# A minibinder for a Flavobacterium PrcB family protein

The target was a protease complex subunit PrcB family protein from Flavobacterium.

Target sequence: MKTLLLSLVIFISLSCSNTDDDNSKTTDIETPITPTLIGKSSISNPSTPLQNVLITNQLQWDSLLLSMNEVNNVSNGFTETNINFNNYDIVAAFRNPISNSGSSVDITNIVENQTQRLVTIQYLTNGFNANIAQPFHIVKIPKSSKPVIFQ

Starting binder sequence: DKKEDKVKSLLKQAEKALKSGDDSKAQKLISKILKAIKSGGFSDPAFVSYLKSVLKRIIKKAMENMSQ

Predicted complex (target, then binder):
């Protein structure tokens, strides 16, 4: 029930600490993944802050959209909302709610190695605004069974 | 009014499908409810807020069923 989109965030911490770091770091070849933009904006006056998430199926996408559209229909600005999850996954990046109108969260790089998909995120804090908003950056990428690590 | 009753019925059917383990039926019903919300036409904003809240719980339950 009120459990936990938090479980989706945990993907990041578990992947980093587990196995032979030496092997994964020395033998992995990284292949660039070109993301396709779905939406990059902010959620005005968010009720429950959202966290970084990998979406691999329709139910997860529906859940995210319901949360994002709780106050305003922010998905009206998306390039597409009907996603074929047989061919694609969605990577959604969020930062904390912030009052700076020029602020963003940016997916700057995505690479795939033998075990993981590594998503690099940067935050830009800029401008001033009275209204609280939560910046987001959502893209689709080719379907894969590999977990995503937000870094 | 008639649309509200229809959507309430779809919600009950989705919950029943989840309880009986028919995840495919539940997903189809969830999709129908989401389309109804997107198309609008509800006169009561409080009902739409309630509907979104209930649907969020149903989707969460469906995801839990599939991950176990």
């Amino acid at each position: 029930m009120k459990t936990l989109l938090l479980s989706l965030v945990i993907f990041i911490s578990l992947s980093c600490s587990n196995t032979d770091d030496d092997n994964s770091k020395t033998t992995d070849i990284e292949t660039p993944i070109t993301p396709t933009l779905i939406g990059k904006s902010s959620i005005s006056n968010p009720s429950t802050p959202l966290q970084n998430v990998l979406i691999t199926n329709q139910l997860q996408w529906d859940s995210l959209l319901l949360s994002m559209n709780e106050v305003n229909n922010v998905s009206n600005g998306f390039t597409e909302t009907n996603i074929n999850f047989n061919n694609y996954d969605i990577v959604a990046a969020f930062r904390n709610p912030i009052s700076n109108s020029g602020s963003s969260v940016d997916i700057t790089n995505i690479v795939e190695n033998q075990t993981q998909r590594l998503v690099t995120i940067q935050y830009l804090t800029n401008g001033f605004n009275a209204n609280i908003a939560q910046p987001f950056h959502i893209v689709k990428i080719p379907k894969s069974s590999k977990p995503v690590i937000f870094q | 009014d008639k649309k509200e009753d229809k959507v309430k019925s779809l919600l009950k059917q989705a919950e029943k499908a989840l309880k009986s383990g028919d995840d495919s039926k539940a997903q189809k019903l969830i999709s129908k409810i989401l389309k109804a919300i997107k198309s609008g036409g509800f006169s009561d904003p409080a009902f739409v807020s309630y509907l979104k809240s209930v649907l969020k719980r149903i989707i969460k339950k469906a995801m839990e069923n599939m991950s176990q």

All structures and binding outcomes here were predicted by computer, and none was measured in an experiment.

## Candidate 1: I59F

I59F was disfavored by the calculation. In the starting design, I59 on binder helix 3 lay against target L59 and S63. With phenylalanine there, the complex could not be placed reliably. A rigid aromatic ring may have been too bulky for the space that isoleucine filled. The starting design remained the baseline.

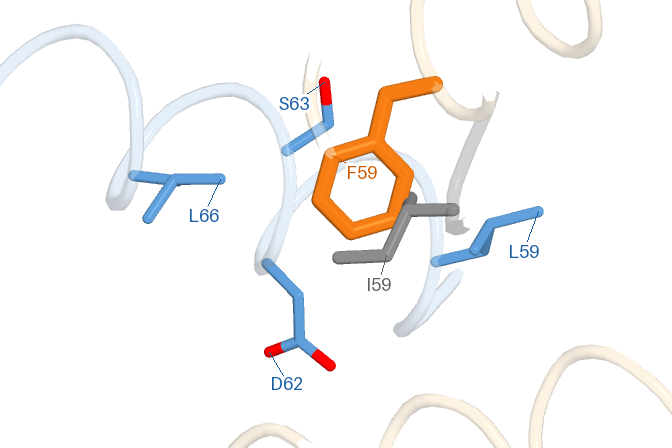
I59F near target L59, D62, S63 and L66, with the old side chain in gray, the new one in orange and target residues in blue. Here and below, any dashes link polar atoms that lie close in one sampled model; the text follows the consensus of the predictions, so the two can differ.

## Candidate 2: K52R

The calculation favored K52R, which became the baseline. On binder helix 3, K52 had rested on target L66 and hydrogen-bonded to the backbone of N69. Arginine kept the L66 contact, bonded to that residue's backbone instead, and also lay against target E70. Its broad, positive guanidinium group probably suited the backbone oxygens and nearby acid. Elsewhere, binder M66 gained contact with target L59 while binder I30 lost it.

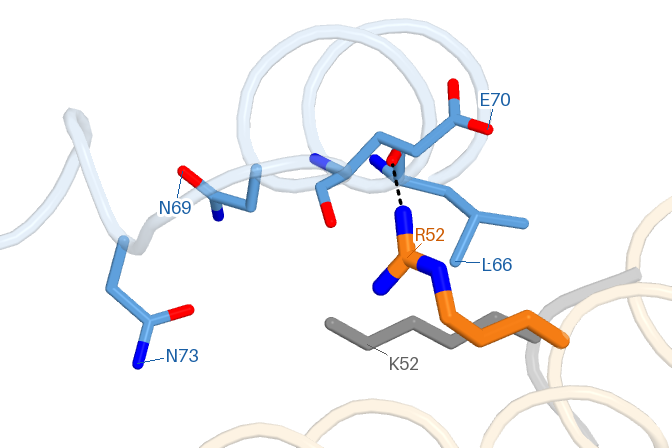
K52R beside target L66, N69, E70 and N73.

## Candidate 3: R52L

R52L was strongly disfavored, and arginine stayed. Leucine could offer a nonpolar surface to target L66, but could not replace the backbone hydrogen bond or complement the charge of target E70. No dependable binding arrangement emerged, suggesting that this position needed reach and a polar tip as well as packing.

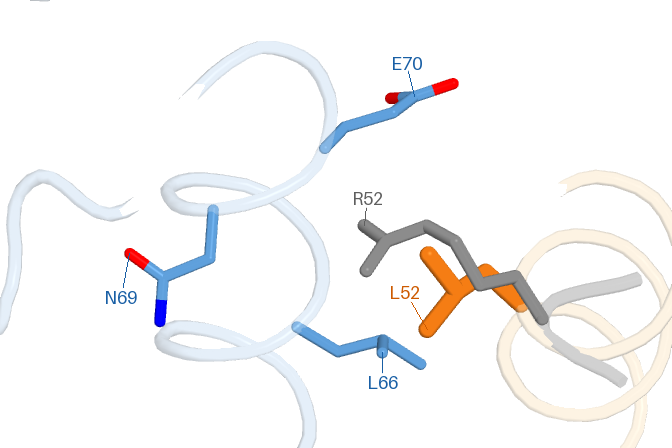
R52L with target L66, N69 and E70.

## Candidate 4: A62S

The calculation disfavored A62S, so it was dropped. The methyl group of A62, on binder helix 3, had touched target L59, whereas the serine variant had no clear position on the target. Serine is barely larger than alanine, so the likelier cost was placing a hydroxyl against a leucine that could not bond with it.

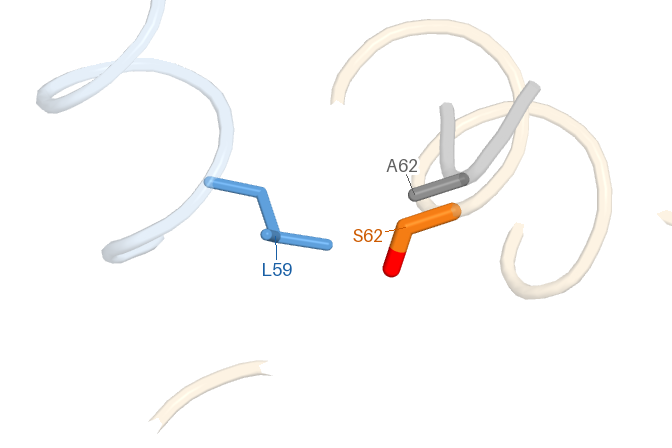
A62S next to target L59.

## Candidate 5: K56E+A62I

K56E+A62I was heavily disfavored and was discarded. On binder helix 3, K56 had packed against target L66 and formed a salt bridge with E70, while binder A62 met target L59. The modelled complex became uncertain. Glutamate could have repelled target E70, and isoleucine could have crowded target L59, but their effects could not be separated.

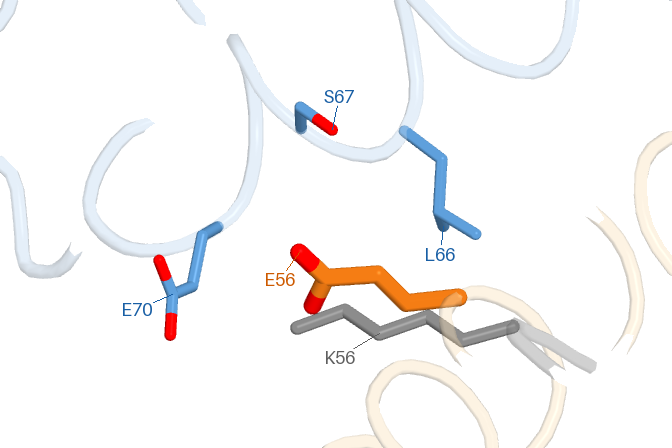
K56E near target L66, S67 and E70.

## Candidate 6: Q27H+K56E

The calculation also strongly disfavored Q27H+K56E, leaving the baseline unchanged. Q27, on binder helix 2, had lain against target Q58, and binder K56 had paired with target E70. Again, no reliable placement was found. The shared K56E made charge repulsion a reasonable suspect in this candidate and the previous one, although it was never tried alone.

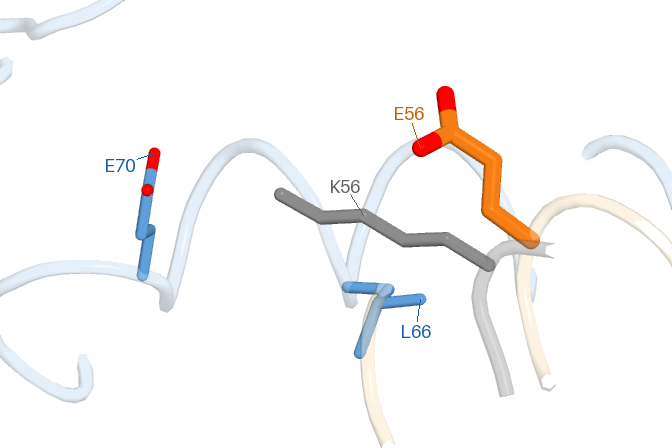
K56E alongside target L66 and E70.

## Candidate 7: K56L

K56L was disfavored and was not kept. Leucine packed against target S63 and L66 but could not form the salt bridge to E70. The binder shifted, bringing its I30 onto target L59 and drawing its A62 and M66 away. A shorter, branched side chain apparently could not seat helix 3 as lysine had.

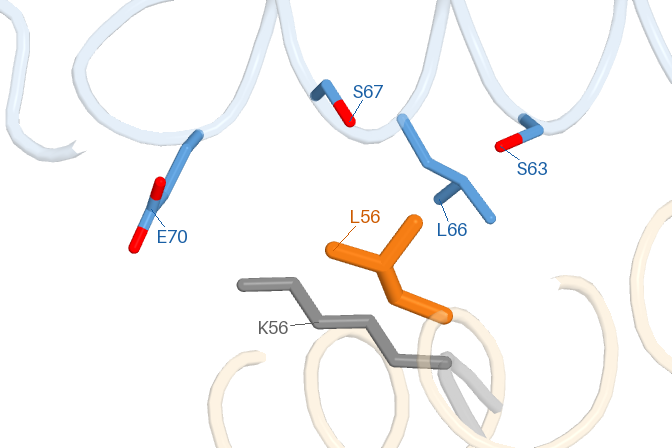
K56L among target S63, L66, S67 and E70.

## Candidate 8: M66Q

M66Q was favored by the calculation and joined the baseline. Near the end of binder helix 3, glutamine packed against target L59 as methionine had. The differences lay elsewhere: binder S31 gained a hydrogen bond to target D62, binder L34 reached target L65, and binder K56 lost its salt bridge to target E70. Better seating of helix 2 may have outweighed that loss, though the local contact did not explain the gain.

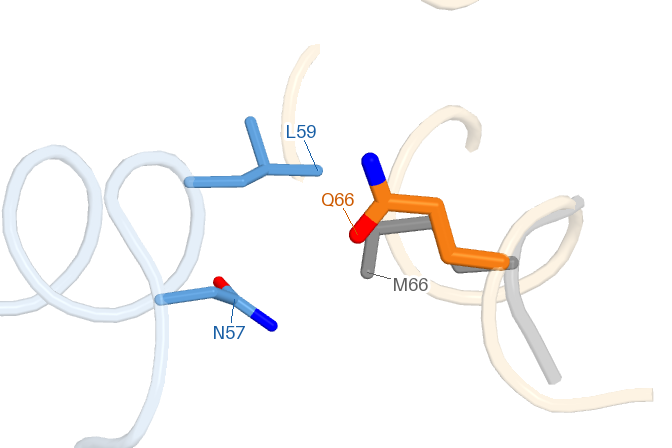
M66Q near target N57 and L59, with the old binder laid onto the new pose.

## Candidate 9: K56L

On this new baseline, K56L was strongly disfavored, and lysine was retained. Both side chains touched target L66, but with leucine the binder moved. Its S31 lost the bond to target D62, and its L34 left target L65 and L66. Since the salt bridge was already absent, its loss could not be the cause. Position 56 seemed to influence how the whole binder sat.

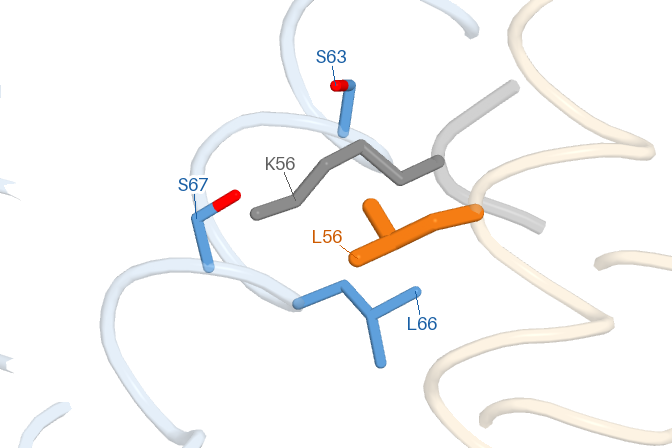
K56L with target S63, L66 and S67.

## Candidate 10: A62D

The calculation strongly disfavored A62D, and it was set aside. Binder A62 had rested on target L59, and the aspartate variant could not be positioned with confidence. A carboxylate is costly to strip of water, and a leucine offers nothing in return, which plausibly made this substitution harsher than serine.

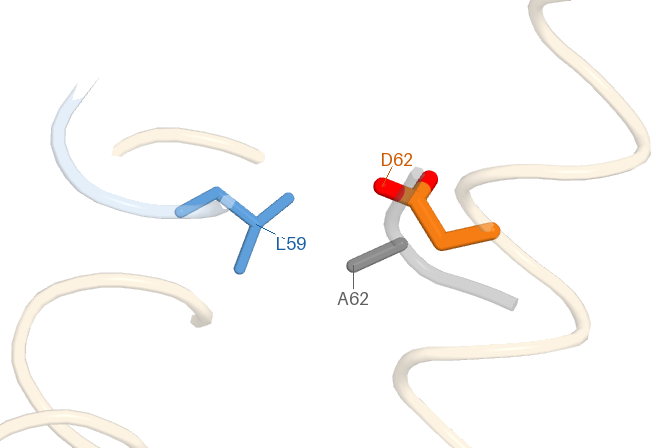
A62D near target L59, with the variant laid onto the earlier design's pose.

## Candidate 11: S31T

S31T was favored and carried forward. On binder helix 2, threonine preserved serine's hydrogen bond to target D62, and binder K35 gained one to N82 in a target loop. The added methyl group may have steadied the hydroxyl in a useful orientation, although the contacts did not establish this.

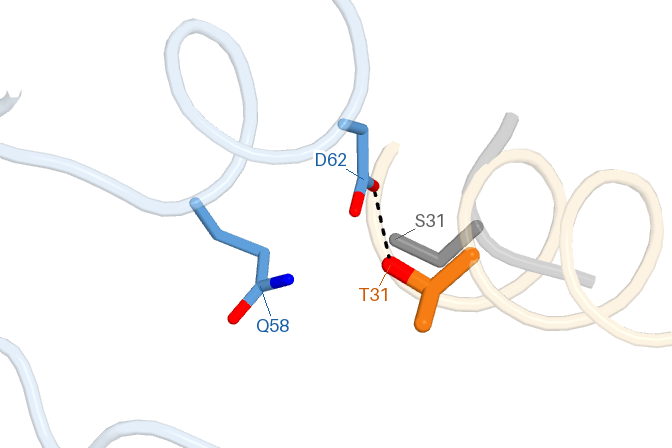
S31T beside target Q58 and D62.

## Candidate 12: K3H+K8E

The calculation favored K3H+K8E, and both mutations entered the baseline. These positions on binder helix 1 made no lasting contact with the target before or after, so the interface offered no explanation. The pair reduced the binder's positive charge and might have affected its own helix, but neither mutation could be credited individually.

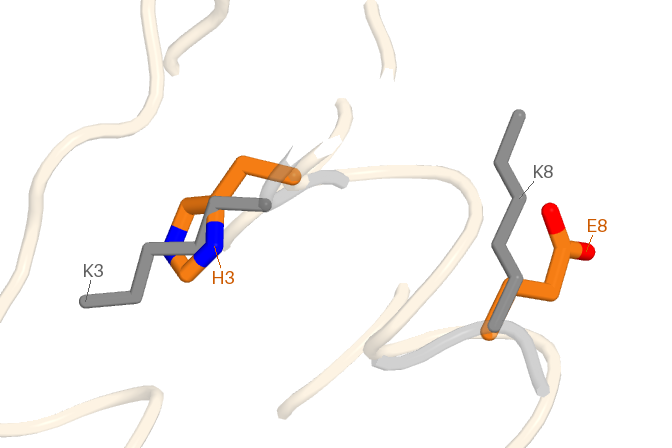
K3H+K8E, with no target residue close enough to be drawn.

## Candidate 13: L34Q+R52K

L34Q+R52K was disfavored by a wide margin, so the baseline stood. L34, on binder helix 2, had packed against target D62, L65 and L66. Glutamine kept only the L66 packing and bonded to the backbone of target D62 and L66. Binder K52 bonded to the backbone of target N69 and E70, giving up arginine's hold on L66 and its packing against E70. The new hydrogen bonds apparently did not repay the lost packing, though either mutation could have dominated.

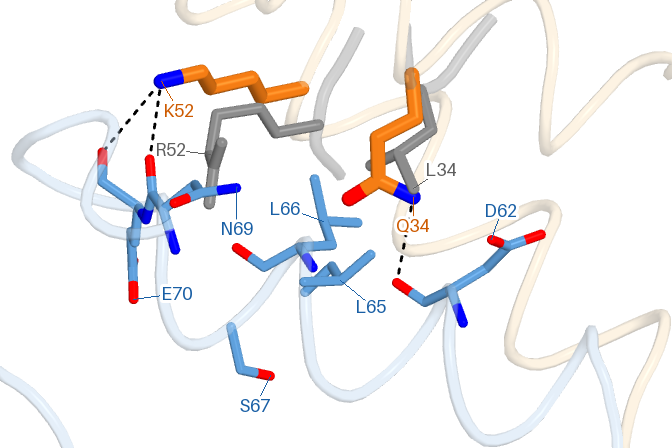
L34Q+R52K with target D62, L65, L66, S67, N69 and E70.

## Candidate 14: A62N

The calculation strongly disfavored A62N, and alanine stayed. Its contact with target L59 gave way to an unresolved binding arrangement. Asparagine is neutral, so charge alone could not account for the results at binder position 62. Every replacement tried was larger, more polar or both, consistent with a tight, nonpolar spot.

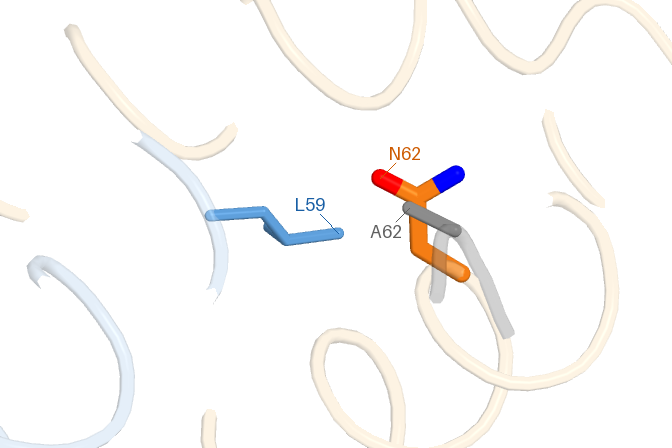
A62N beside target L59.

## Candidate 15: I30T+L55A

I30T+L55A was sharply disfavored and was not adopted. I30 on binder helix 2 had lain against target D62, and L55 on binder helix 3 against target L66. The variant had no trustworthy placement. Both mutations removed hydrophobic bulk, which could have loosened the interface or the packing between the binder's helices. Their individual costs remained unknown.

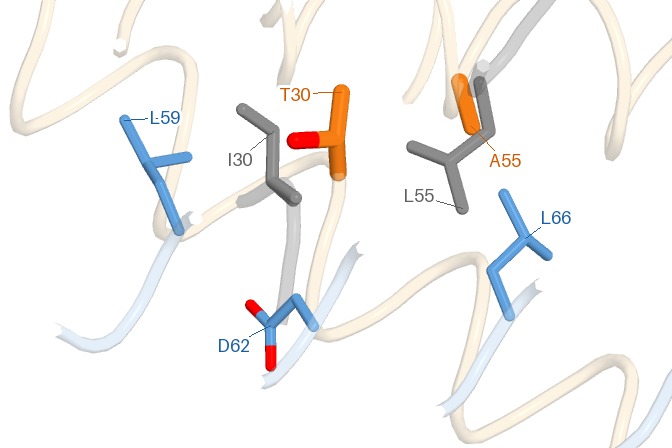
I30T+L55A near target L59, D62 and L66, with the variant laid onto the earlier design's pose.

## Candidate 16: K38I+K56R

K38I+K56R was favored by the calculation and became the baseline. On binder helix 2, isoleucine kept the backbone hydrogen bond to target N73 but gave up lysine's packing there and its bonds to target S75 and N76. Binder K56 had by then only grazed target L66, whereas arginine packed against it and bonded to target S67. This firmer contact may have outweighed the losses, but neither mutation was tested alone.

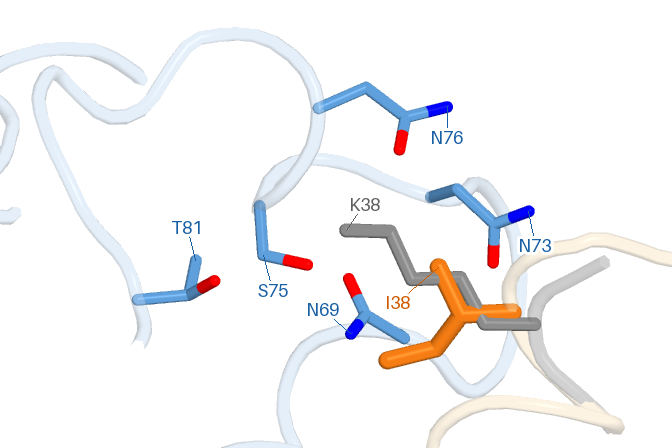
K38I near target N69, N73, S75, N76 and T81.

## The final design

The best design was the last baseline, carrying K3H+K8E+S31T+K38I+K52R+K56R+M66Q. The calculation favored it greatly over the start, and its interface was predicted with confidence.

Final binder sequence: DKHEDKVESLLKQAEKALKSGDDSKAQKLITKILKAIISGGFSDPAFVSYLRSVLRRIIKKAMENQSQ

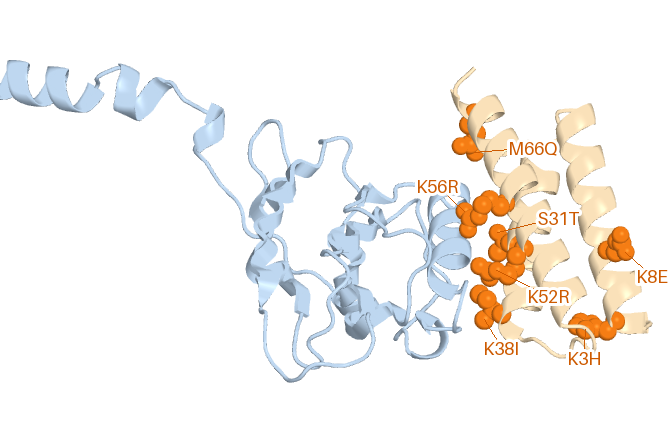
The final complex, with the target in pale blue, the binder in pale orange and side chains that differ from the start as orange spheres.

## What the predictions favored at this target

The predictions favored binder helices 2 and 3 covering the helical target surface around L59 and L66. Binder I59, A62, M63 and Q66 gathered around target L59, with alanine preferred at 62 and isoleucine over phenylalanine at 59. Binder L34 and L55 supplied hydrophobic packing against target L66, and binder I30 lay against target D62.

Polar contacts bordered this patch. Binder Q27 and T31 donated hydrogen bonds to target D62, and binder K35 reached target N82. Long, positive side chains were preferred at binder positions 52 and 56, where arginines lay against target L66 and bonded to the target backbone and S67, respectively. The evidence for arginine over lysine was cleaner at 52, where it was tested alone.

The predictions argued against polar residues at binder position 62, an aromatic ring at 59, and leucine at 52 or 56. With less certainty, because these mutations came in pairs, they also discouraged an acid at 56, extra bulk at 62, and smaller or more polar residues at 30, 34 and 55.